Biochemist: The target is the DUF2199 domain-containing protein from Corynebacterium callunae, and the binder is a 63-residue minibinder.
Target sequence: MEPRIFKCPACTGPSYGVPALSLRYPDPLIEAKANDSRVTEDPTICHIHYPKPKRHFVRSNIGIPVHGEKQTLEYGCWVELSRYDLSRFSKSNLFNQSLELNGFLASKIPGLEDSYGCPVLLKTKGRSLHSRFQPLPAIHSLYVDFTNGISNREADLRVSTWMLAVQDSHNHPERHD
Starting binder, our first parent sequence: MKKRITAEEFAKEFSKILKDSGKSLEEIVEMLLKFMDTDKDGNVIVSNEKTNAEIIFYPKEEE

Predicted structure:
């Protein structure tokens, strides 16, 4: 298929691979910041301190196979962990260990209606700056995509959907009621 | 030393790819000029400070 949305065709500039689709903050953190709640934010770990109990989120990626491409379509998301599992995550990173942790996806992925709250397995490997996650076996569309991959055309549509999310294409009249 | 892709070059290629999105060429170019940036590593980052989503294009490694 010629040309593809996430590649720079043979032009005078550099070539680019399959893009990464990134979410800057976990969804609960956005709400907390809007309400002036005390938060801690960092590229890898975020916290909401109030109301108690505290909530903890770690940056985590999933790669979706794209048929006909060597690279995956990468989603950069956030996973909510318990305080105990966050401690284990931090120790794993510090001591270069590998762990598998249960958590919940704290990101609504544009175009995937059921992503927030999806139970996931978070996998660490040594001192990696970003852990990886996979959905638990279920009927979630994310699990199907992770397992089977998606077409190149579907990957292009996902980038296009993400462009809309960047633009804030929501129709936002001030609330009338 | 590789030359960084300019915003105009990337916008032209990206707009050709998105031609059938229902947006005019001018709208797509304006969108990319508004939201596109290139960092020191040559990554192209499409983002908006008012929204949470970003798209990151990494340059391919030379072989």
């Amino acid at each position: 298929m010629e040309p593809r949305i996430f590649k720079c065709p043979a032009c005078t500039g550099p070539s680019y691979g399959v893009p990464a689709l990134s979410l800057r903050y976990p969804d609960p953190l956005i709400e907390a910041k809007a309400n002036d709640s005390r938060v801690t934010e960092d590229p890898t770990i975020c916290h909401i301190h109030y109301p108690k109990p505290k909530r903890h989120f770690v940056r985590s990626n999933i790669g979706i196979p794209v048929h006909g491409e060597k690279q995956t379509l990468e989603y950069g998301c956030w996973v909510e962990l318990s305080r105990y599992d966050l401690s284990r995550f931090s120790k794993s990173n510090l001591f270069n260990q590998s762990l598998e942790l249960n958590g919940f996806l704290a990101s609504k992925i544009p175009g995937l209606e059921d992503s927030y709250g999806c139970p996931v397995l978070l996998k660490t490997k040594g001192r990696s700056l970003h852990s990886r996650f996979q959905p638990l076996p279920a009927i979630h569309s994310l699990y199907v995509d992770f397992t089977n991959g998606i077409s190149n055309r579907e990957a292009d549509l996902r980038v296009s959907t993400w462009m809309l999310a960047v633009q804030d294409s929501h129709n936002h009249p001030e609330r009338h009621d | 030393m590789k030359k960084r892709i300019t915003a105009e070059e990337f916008a032209k290629e990206f707009s050709k790819i998105l031609k059938d999105s229902g947006k005019s060429l001018e709208e797509i170019v304006e969108m990319l000029l508004k939201f596109m940036d290139t960092d020191k590593d040559g990554n192209v980052i499409v983002s908006n400070e008012k929204t949470n989503a970003e798209i990151i294009f990494y340059p391919k490694e030379e072989e």
The structures and outcomes here are all computed: each effect is a model's predicted score for the interface, and none has been confirmed by experiment. The first variant is I5W/F10L/L18I. In the binder, I5 lies in the loop before helix 1 and F10 on that helix, both against the target's Y16. L18, further along the helix, rests on the target's S160. How does the triple change score?

Structural biologist: It scores below the parent sequence, which stays as it was. W5 makes only light contact with the target's F6, P14 and Y16, and L10 has no steady contact at all. I18 does keep S160 and adds V159, but the binder shifts in its predicted pose. Losing the aromatic ring at position 10 may leave Y16 poorly covered, though three mutations made together can't be separated.

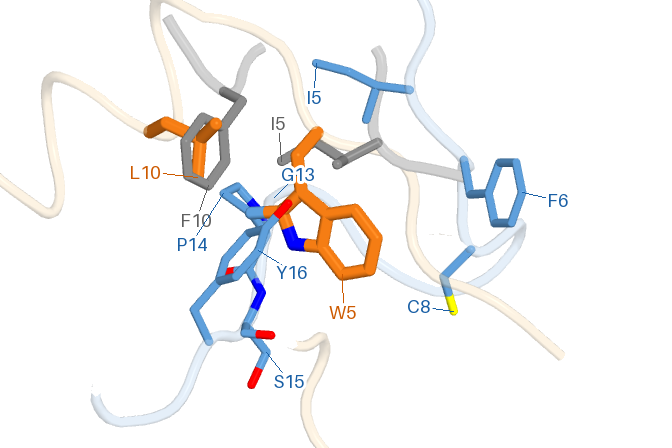
Close-up of I5W and F10L, with the old side chains in gray, the new ones in orange and the target's residues, including F6, P14 and Y16, in blue. Each close-up shows one of several predicted models, with close polar atoms joined by dashes; only those that persist from model to model count as bonds in the text.

Biochemist: Next is F57Y alone. F57 is on the binder's strand 3, touching the target's F6, Y16 and P19. What does one added hydroxyl do?

Structural biologist: Very little: the variant scores level with the parent sequence, and the mutation is not carried forward. Y57 still covers the target's Y16 and P19 but gives up F6. Nearby, the binder's G42 gains a backbone hydrogen bond to Y16, while Y58 loses its backbone pairing with G17. Tyrosine keeps the aromatic ring, which probably explains why so little changes.

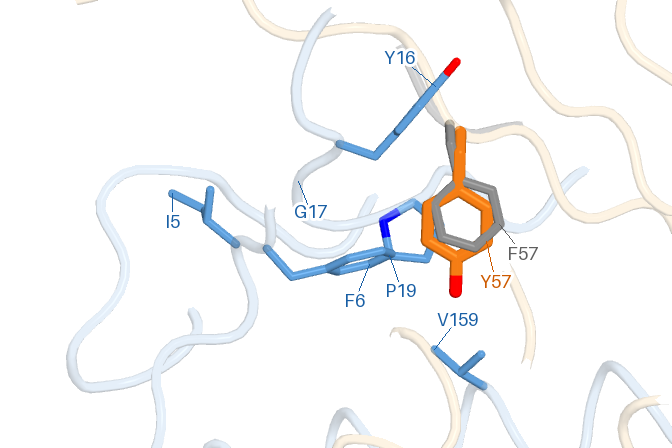
Close-up of F57Y beside the target's F6, Y16 and P19.

Biochemist: Back to helix 1 for L18F. L18 touches only the target's S160. Does a large aromatic side chain suit that spot?

Structural biologist: It scores about level with the parent sequence, so L18 stays. F18 contacts the target's M163 instead of S160. One contact is exchanged for another, which fits a result with no clear gain or loss.

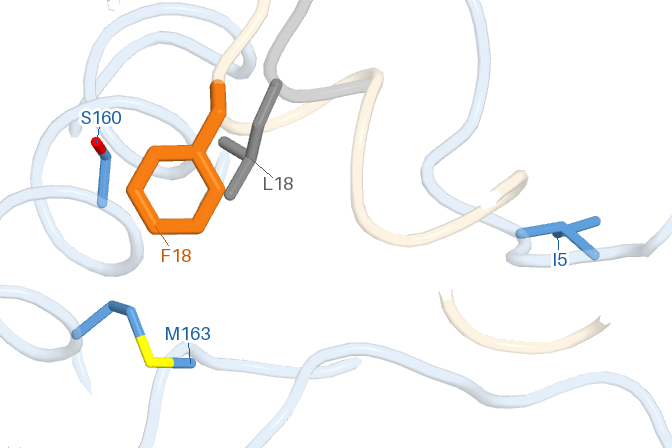
Close-up of L18F near the target's S160 and M163.

Biochemist: At the same position, what about L18M, which is slimmer than phenylalanine and more flexible than leucine?

Structural biologist: This variant scores above the parent sequence, so L18M is carried forward and M18 belongs to the new parent. M18 touches the target's S160 and M163 together, where leucine had only the first and phenylalanine only the second. The likely reason is methionine's long, unbranched side chain, which can reach both.

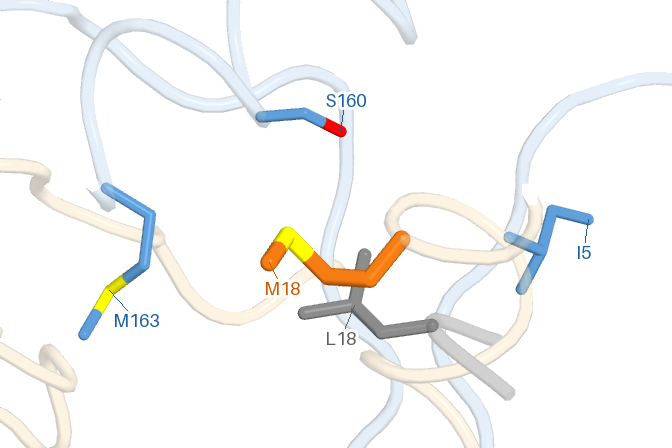
Close-up of L18M near the target's S160 and M163.

Biochemist: If methionine works at 18, consider F35M on helix 2. F35 lies against the target's M163 and Q167.

Structural biologist: Here methionine scores below the parent sequence, and F35 is kept. The contacts don't explain it well: M35 still meets M163 and Q167, and the binder's Y58 even picks up the target's A20. Perhaps the broad aromatic ring fills this place better than a thin, flexible chain, but that is only an inference.

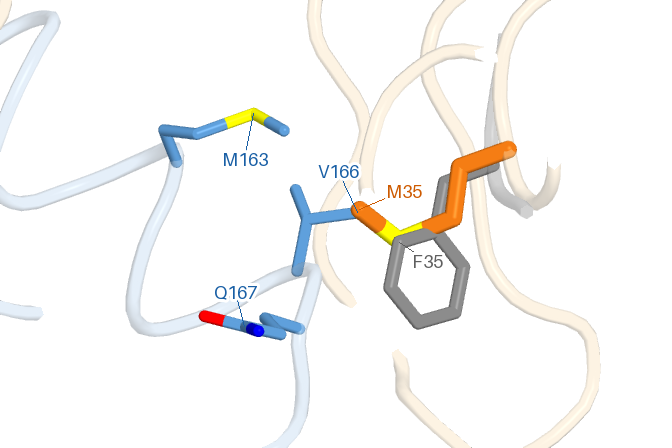
Close-up of F35M near the target's M163, V166 and Q167.

Biochemist: Now a charge. V46, on the binder's strand 2, touches the target's M163, and the variant is V46K.

Structural biologist: It scores far below the parent sequence, so V46 remains. K46 leaves M163 for V166, and the whole binder shifts. F10 loses the target's Y16, and I17 loses D156 and V159. F14 gains S160 and L164, and L25 gains D156, without making up the difference. A positive charge is probably a poor match for the nonpolar side chains of M163 and V166.

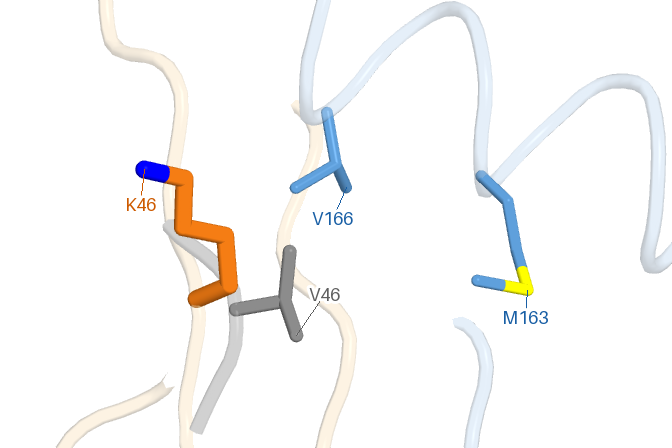
Close-up of V46K near the target's M163 and V166.

Biochemist: The next variant adds bulk in three places: E30Y/V46Y/I55F. E30, on helix 2, has no steady contact with the target. V46 touches M163, and I55, on strand 3, sits among the target's P19, L21, W162 and M163.

Structural biologist: It scores below the parent sequence, which is unchanged. Yet each new side chain finds contacts. Y30 meets the target's F6, C8 and P9. Y46 covers M163, V166 and Q167, with a hydrogen bond to Q167, and F55 keeps its old neighbors and adds V166. But the pose shifts, and again F10 loses Y16 while I17 loses D156 and V159. The added bulk may push helix 1 out of place, but the trial can't say which mutation is responsible.

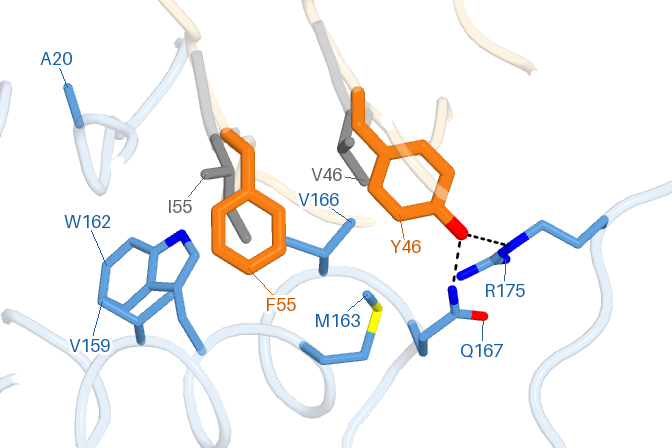
Close-up of I55F and V46Y near the target's W162, M163, V166 and Q167.

Biochemist: F10 keeps coming up. What if it becomes glutamate, F10E, replacing the ring that rests on the target's Y16?

Structural biologist: That single mutation scores far below the parent sequence, and F10 stays. E10 has only a faint contact with the target's R153, and the pose shifts. The binder's D20 loses its salt bridge with that same arginine, I17 loses V159, and M18 loses M163. New contacts from F14, I17 and L32 don't compensate. A charged carboxylate probably can't replace an aromatic ring against Y16.

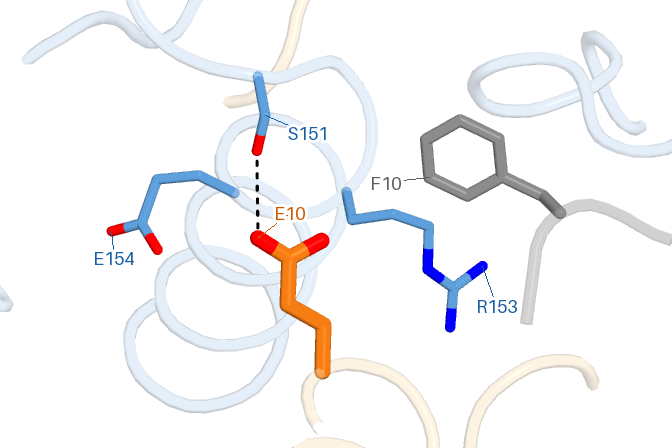
Close-up of F10E near the target's R153 and E154, with the old binder laid onto the new pose.

Biochemist: Then M18V/F35N/E54Y. M18 touches the target's S160 and M163, and F35 touches M163 and Q167. E54, on strand 3, pairs through its backbone with S22, bonds through its backbone to W162, and forms a salt bridge with R24.

Structural biologist: The triple variant scores far below the parent sequence, and nothing is carried forward. V18 only grazes the target's L164, and N35 has no steady contact. Y54 does rather well: it keeps both backbone interactions, reaches S22, L23 and R24, and hydrogen-bonds to R59, though the salt bridge is gone. The pose shifts as well. The likelier trouble is at 18 and 35, where smaller side chains leave contacts empty, but the mutations aren't tested apart.

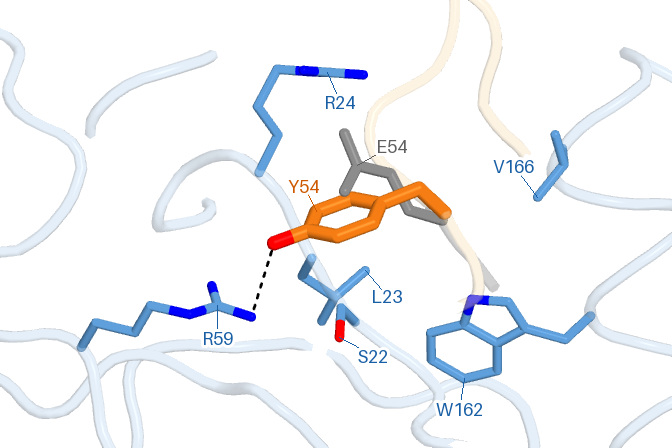
Close-up of E54Y near the target's S22, L23, R24 and R59.

Biochemist: Consider I17V/F35R/E49D. I17, on helix 1, touches the target's F6, D156 and V159, with a backbone hydrogen bond to S160. F35 is as before, and E49, in the loop after strand 2, lies loosely near R24.

Structural biologist: This one also scores far below the parent sequence, which stands. V17 keeps the backbone bond to S160, but its side chain now meets only the target's I5. R35 holds Q167 and loses M163, while D49 sits near R24 much as E49 did. The charge at 35 is a plausible culprit, since it replaces a ring that covered a nonpolar methionine, but the shorter V17 could contribute too.

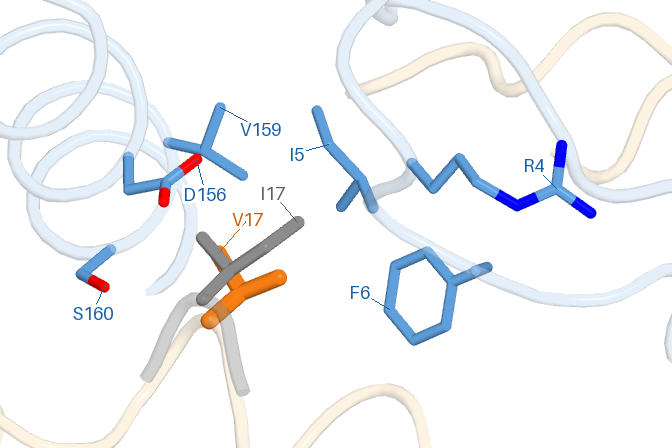
Close-up of I17V near the target's I5, F6, D156, V159 and S160.

Biochemist: E49D can be judged alone. Does shortening that acid matter beside the target's R24?

Structural biologist: Not noticeably. It scores level with the parent sequence, which keeps E49. D49 has the same loose contact with R24 and the same negative charge. That makes E49D an unlikely cause of the large drop in the previous variant.

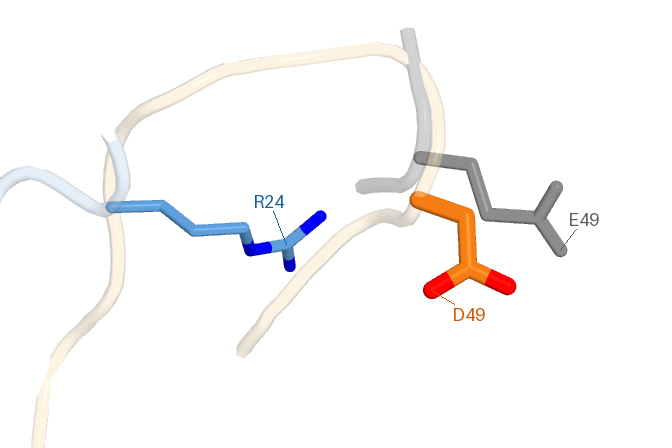
Close-up of E49D near the target's R24.

Biochemist: And position 17 alone, with I17A? That trims the side chain lying on the target's F6, D156 and V159.

Structural biologist: It scores below the parent sequence, so I17 is kept. A17 still touches F6 but loses D156, V159 and the backbone hydrogen bond to S160. M18 and V46 both lose the target's M163 as well. Alanine is probably too small to fill the space isoleucine occupies.

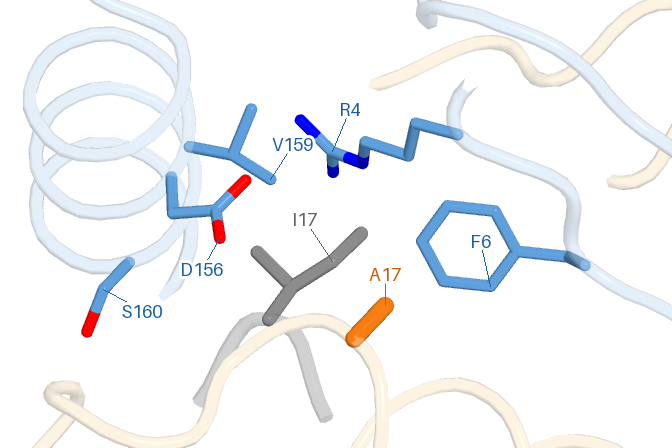
Close-up of I17A near the target's F6, D156, V159 and S160.

Biochemist: Now three acids go at once: E9Q/E13Q/E54I. On helix 1, E9 lies loosely near the target's C8, and E13 touches K7 and C8. E54 has the R24 salt bridge and the backbone bonds to S22 and W162. Is giving up that salt bridge affordable?

Structural biologist: It appears so: the variant scores above the parent sequence, and all three mutations are carried forward. Q9 hydrogen-bonds to the target's T12, and Q13's side chain bonds to the backbone of P14 and Y16. I54 keeps the pairing with S22 and rests on S22 and R24, without the salt bridge or the bond to W162. Glutamine's neutral amide seems to suit the polar groups here, but the gain belongs to the trio, not to any one mutation.

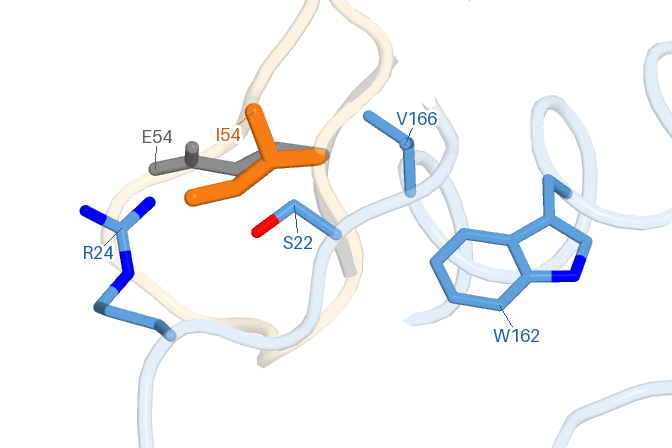
Close-up of E54I near the target's S22, R24 and W162.

Biochemist: From that new parent, take I5V/I17L/A53H. I5 touches the target's Y16, I17 touches D156 and V159, and A53, on strand 3, nestles against W162, A165 and V166.

Structural biologist: It scores far below the parent sequence, which is unchanged. V5 has no steady contact, and L17 trades V159 for the target's I5. H53 keeps its three neighbors and adds L23. Elsewhere, Q13 loses its bond to Y16, D20 its salt bridge with R153, and F35 its contact with M163. The shorter V5 may fail to reach Y16, but the blame can't be divided from this trial.

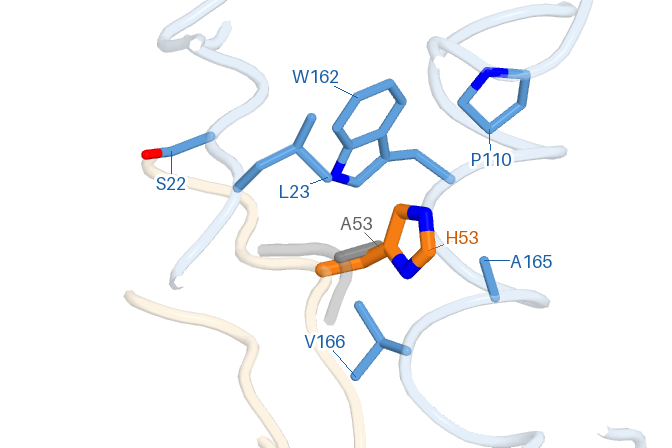
Close-up of A53H, from the triple variant with I5V and I17L, near the target's L23, W162, A165 and V166.

Biochemist: What of M18L/K50D/Y58F? M18 touches the target's S160 and M163. K50, in a loop, is loosely near S169, and Y58, on strand 3, loosely near S15, Y16, G17 and A20.

Structural biologist: It scores below the parent sequence, so none of these is kept. L18 holds S160 but drops M163, as leucine did at the start. D50 lies loosely near the target's H172. F58 gains a backbone pairing with G17 and settles on A20. However, I5 loses Y16, and Q13 loses both of its hydrogen bonds. Leucine's shorter reach may contribute, but the three remain entangled.

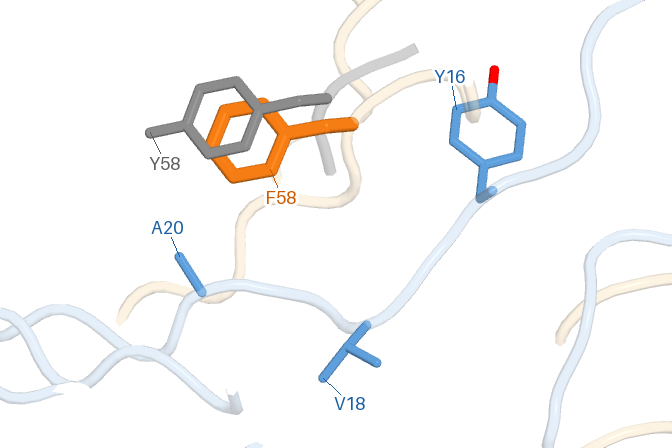
Close-up of Y58F near the target's Y16, V18 and A20.

Biochemist: A53H deserves its own trial. Does histidine fit where alanine meets W162, A165 and V166?

Structural biologist: On its own it scores below the parent sequence, and A53 stays. H53 actually gains a contact, the target's L23, and F14, I17 and F57 all reach F6. But I5 loses Y16, and Q13 loses its bonds to P14 and Y16. A likely reading is that the larger side chain disturbs the fit elsewhere, costing more than it adds.

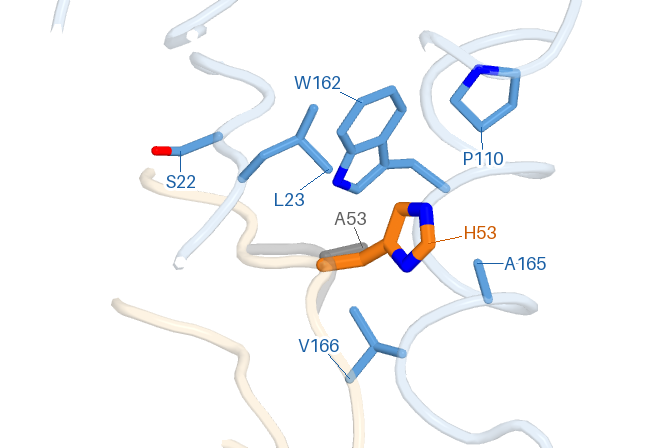
Close-up of A53H as a single mutation, near the target's L23, W162, A165 and V166.

Biochemist: Histidine returns in F35I/T51S/A53H. F35 now touches the target's M163, V166 and Q167. T51, in the loop before strand 3, hydrogen-bonds through its side chain to the backbone of V166 and also touches D168 and S169.

Structural biologist: This variant scores far below the parent sequence, which again stands. I35 has no steady contact. S51 loses the side-chain bond and keeps only a backbone hydrogen bond to R24, while H53 meets P110, W162 and A165. The pose shifts, and I17 loses D156 while M18 loses S160. The fall is larger than for A53H alone, so F35I, T51S or both probably add to the harm.

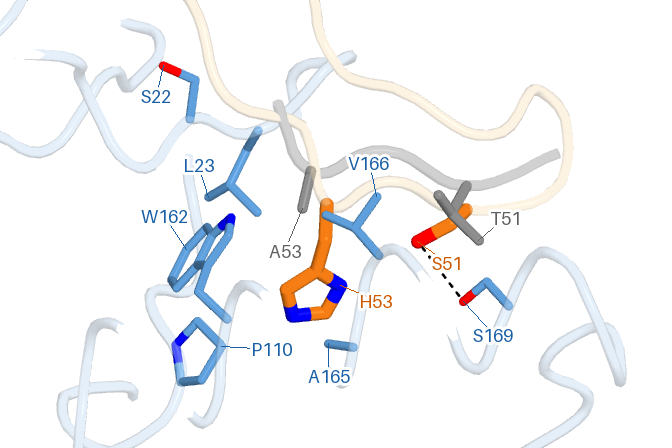
Close-up of A53H and T51S near the target's W162, A165, V166 and S169.

Biochemist: And A53H/I56T/K60W? I56 pairs through its backbone with the target's A20. K60, near the binder's C-terminal end, pairs through its backbone with S15 and touches Y16 and G17.

Structural biologist: It scores below the parent sequence, and no mutation is carried forward. T56 keeps its backbone pairing. W60 keeps its own and spreads over the target's E2, P3, S15, Y16 and Q71. H53 again adds L23, while Q13 loses Y16 and F35 loses M163. Since A53H alone also scores below, it may account for much of this. The wide tryptophan contact doesn't make up for it.

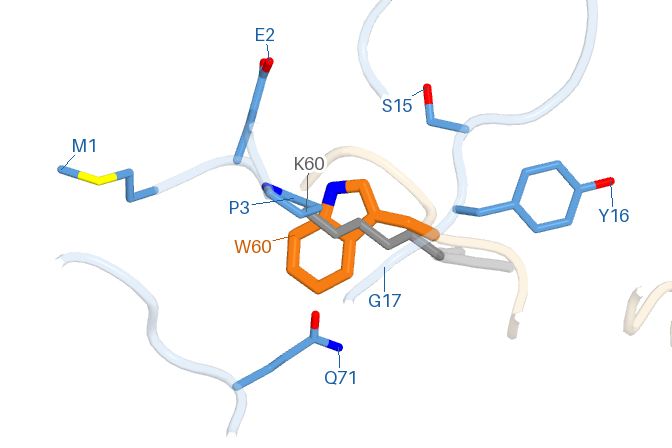
Close-up of K60W near the target's E2, P3, S15, Y16 and Q71.

Biochemist: Consider I17L/M18L/D20G. I17 touches D156 and V159, and M18 touches S160 and M163. D20, in the loop after helix 1, forms a salt bridge with the target's R153 and rests on L157.

Structural biologist: It scores below the parent sequence, which is kept. L17 holds D156 and gains a backbone bond to S160 but loses V159. L18 keeps M163 alone, and G20 only brushes L157 and S160. Q13 also loses Y16, and F35 loses M163. Glycine has no side chain to form the salt bridge, which is one likely cost among three.

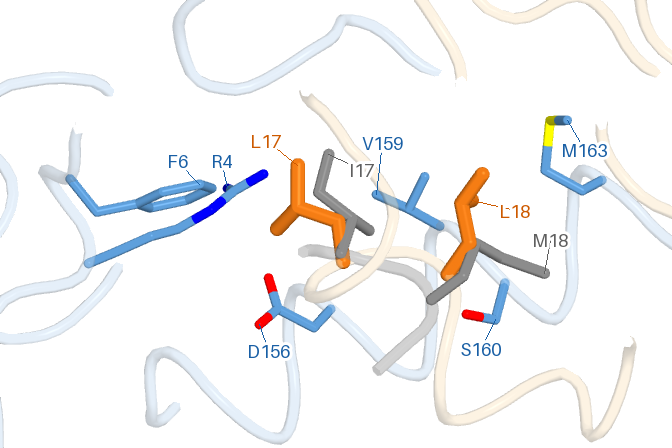
Close-up of I17L and M18L near the target's D156, V159, S160 and M163.

Biochemist: Which sequence comes out on top overall?

Structural biologist: The parent sequence set by E9Q/E13Q/E54I, which also carries L18M. Those four mutations are all that separate it from the starting binder, and it scores far above that start.
Final binder: MKKRITAEQFAKQFSKIMKDSGKSLEEIVEMLLKFMDTDKDGNVIVSNEKTNAIIIFYPKEEE

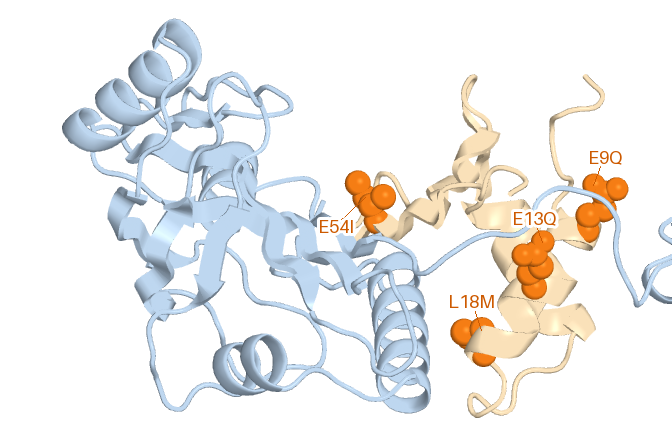
The whole final complex, with the target in pale blue, the binder in pale orange and the side chains that differ from the start as orange spheres.

Biochemist: So what does this target want from a binder?

Structural biologist: The predictions favor a mostly nonpolar face with well-placed polar contacts at its edges. Position 10 wants an aromatic ring against the target's Y16; glutamate there is strongly disfavored. Position 35 wants phenylalanine near M163 and Q167. Methionine alone scores lower, and the variants with asparagine, arginine or isoleucine do worse still, though always in company.

Biochemist: And the rest of helix 1?

Structural biologist: Position 18 favors methionine, which spans S160 and M163. Position 17 favors isoleucine: alanine is too small, and valine and leucine appear only in variants that score lower. Glutamines at 9 and 13 look useful for bonding to T12 and to the backbone of P14 and Y16, but they are tested only together with E54I. Keeping D20 opposite R153 seems sensible, on thinner evidence.

Biochemist: What about the strands?

Structural biologist: Position 46 should stay small and nonpolar, and lysine there is the clearest thing to avoid. Position 53 favors alanine, because histidine scores lower even alone. Strand 3 also pairs through its backbone with S22 and A20, so side chains there should leave that pairing intact. Isoleucine is acceptable at 54 within the best combination. Positions 49 and 57 tolerate the close swaps tried, aspartate and tyrosine.

Biochemist: Is there one general caution?

Structural biologist: Don't judge a mutation by its own new contacts alone. H53, Y46 and W60 all gain neighbors, yet every variant containing them scores lower, often as contacts to Y16 or M163 disappear elsewhere. The predictions favor side chains that fit without disturbing F10, Q13, I17 and F35.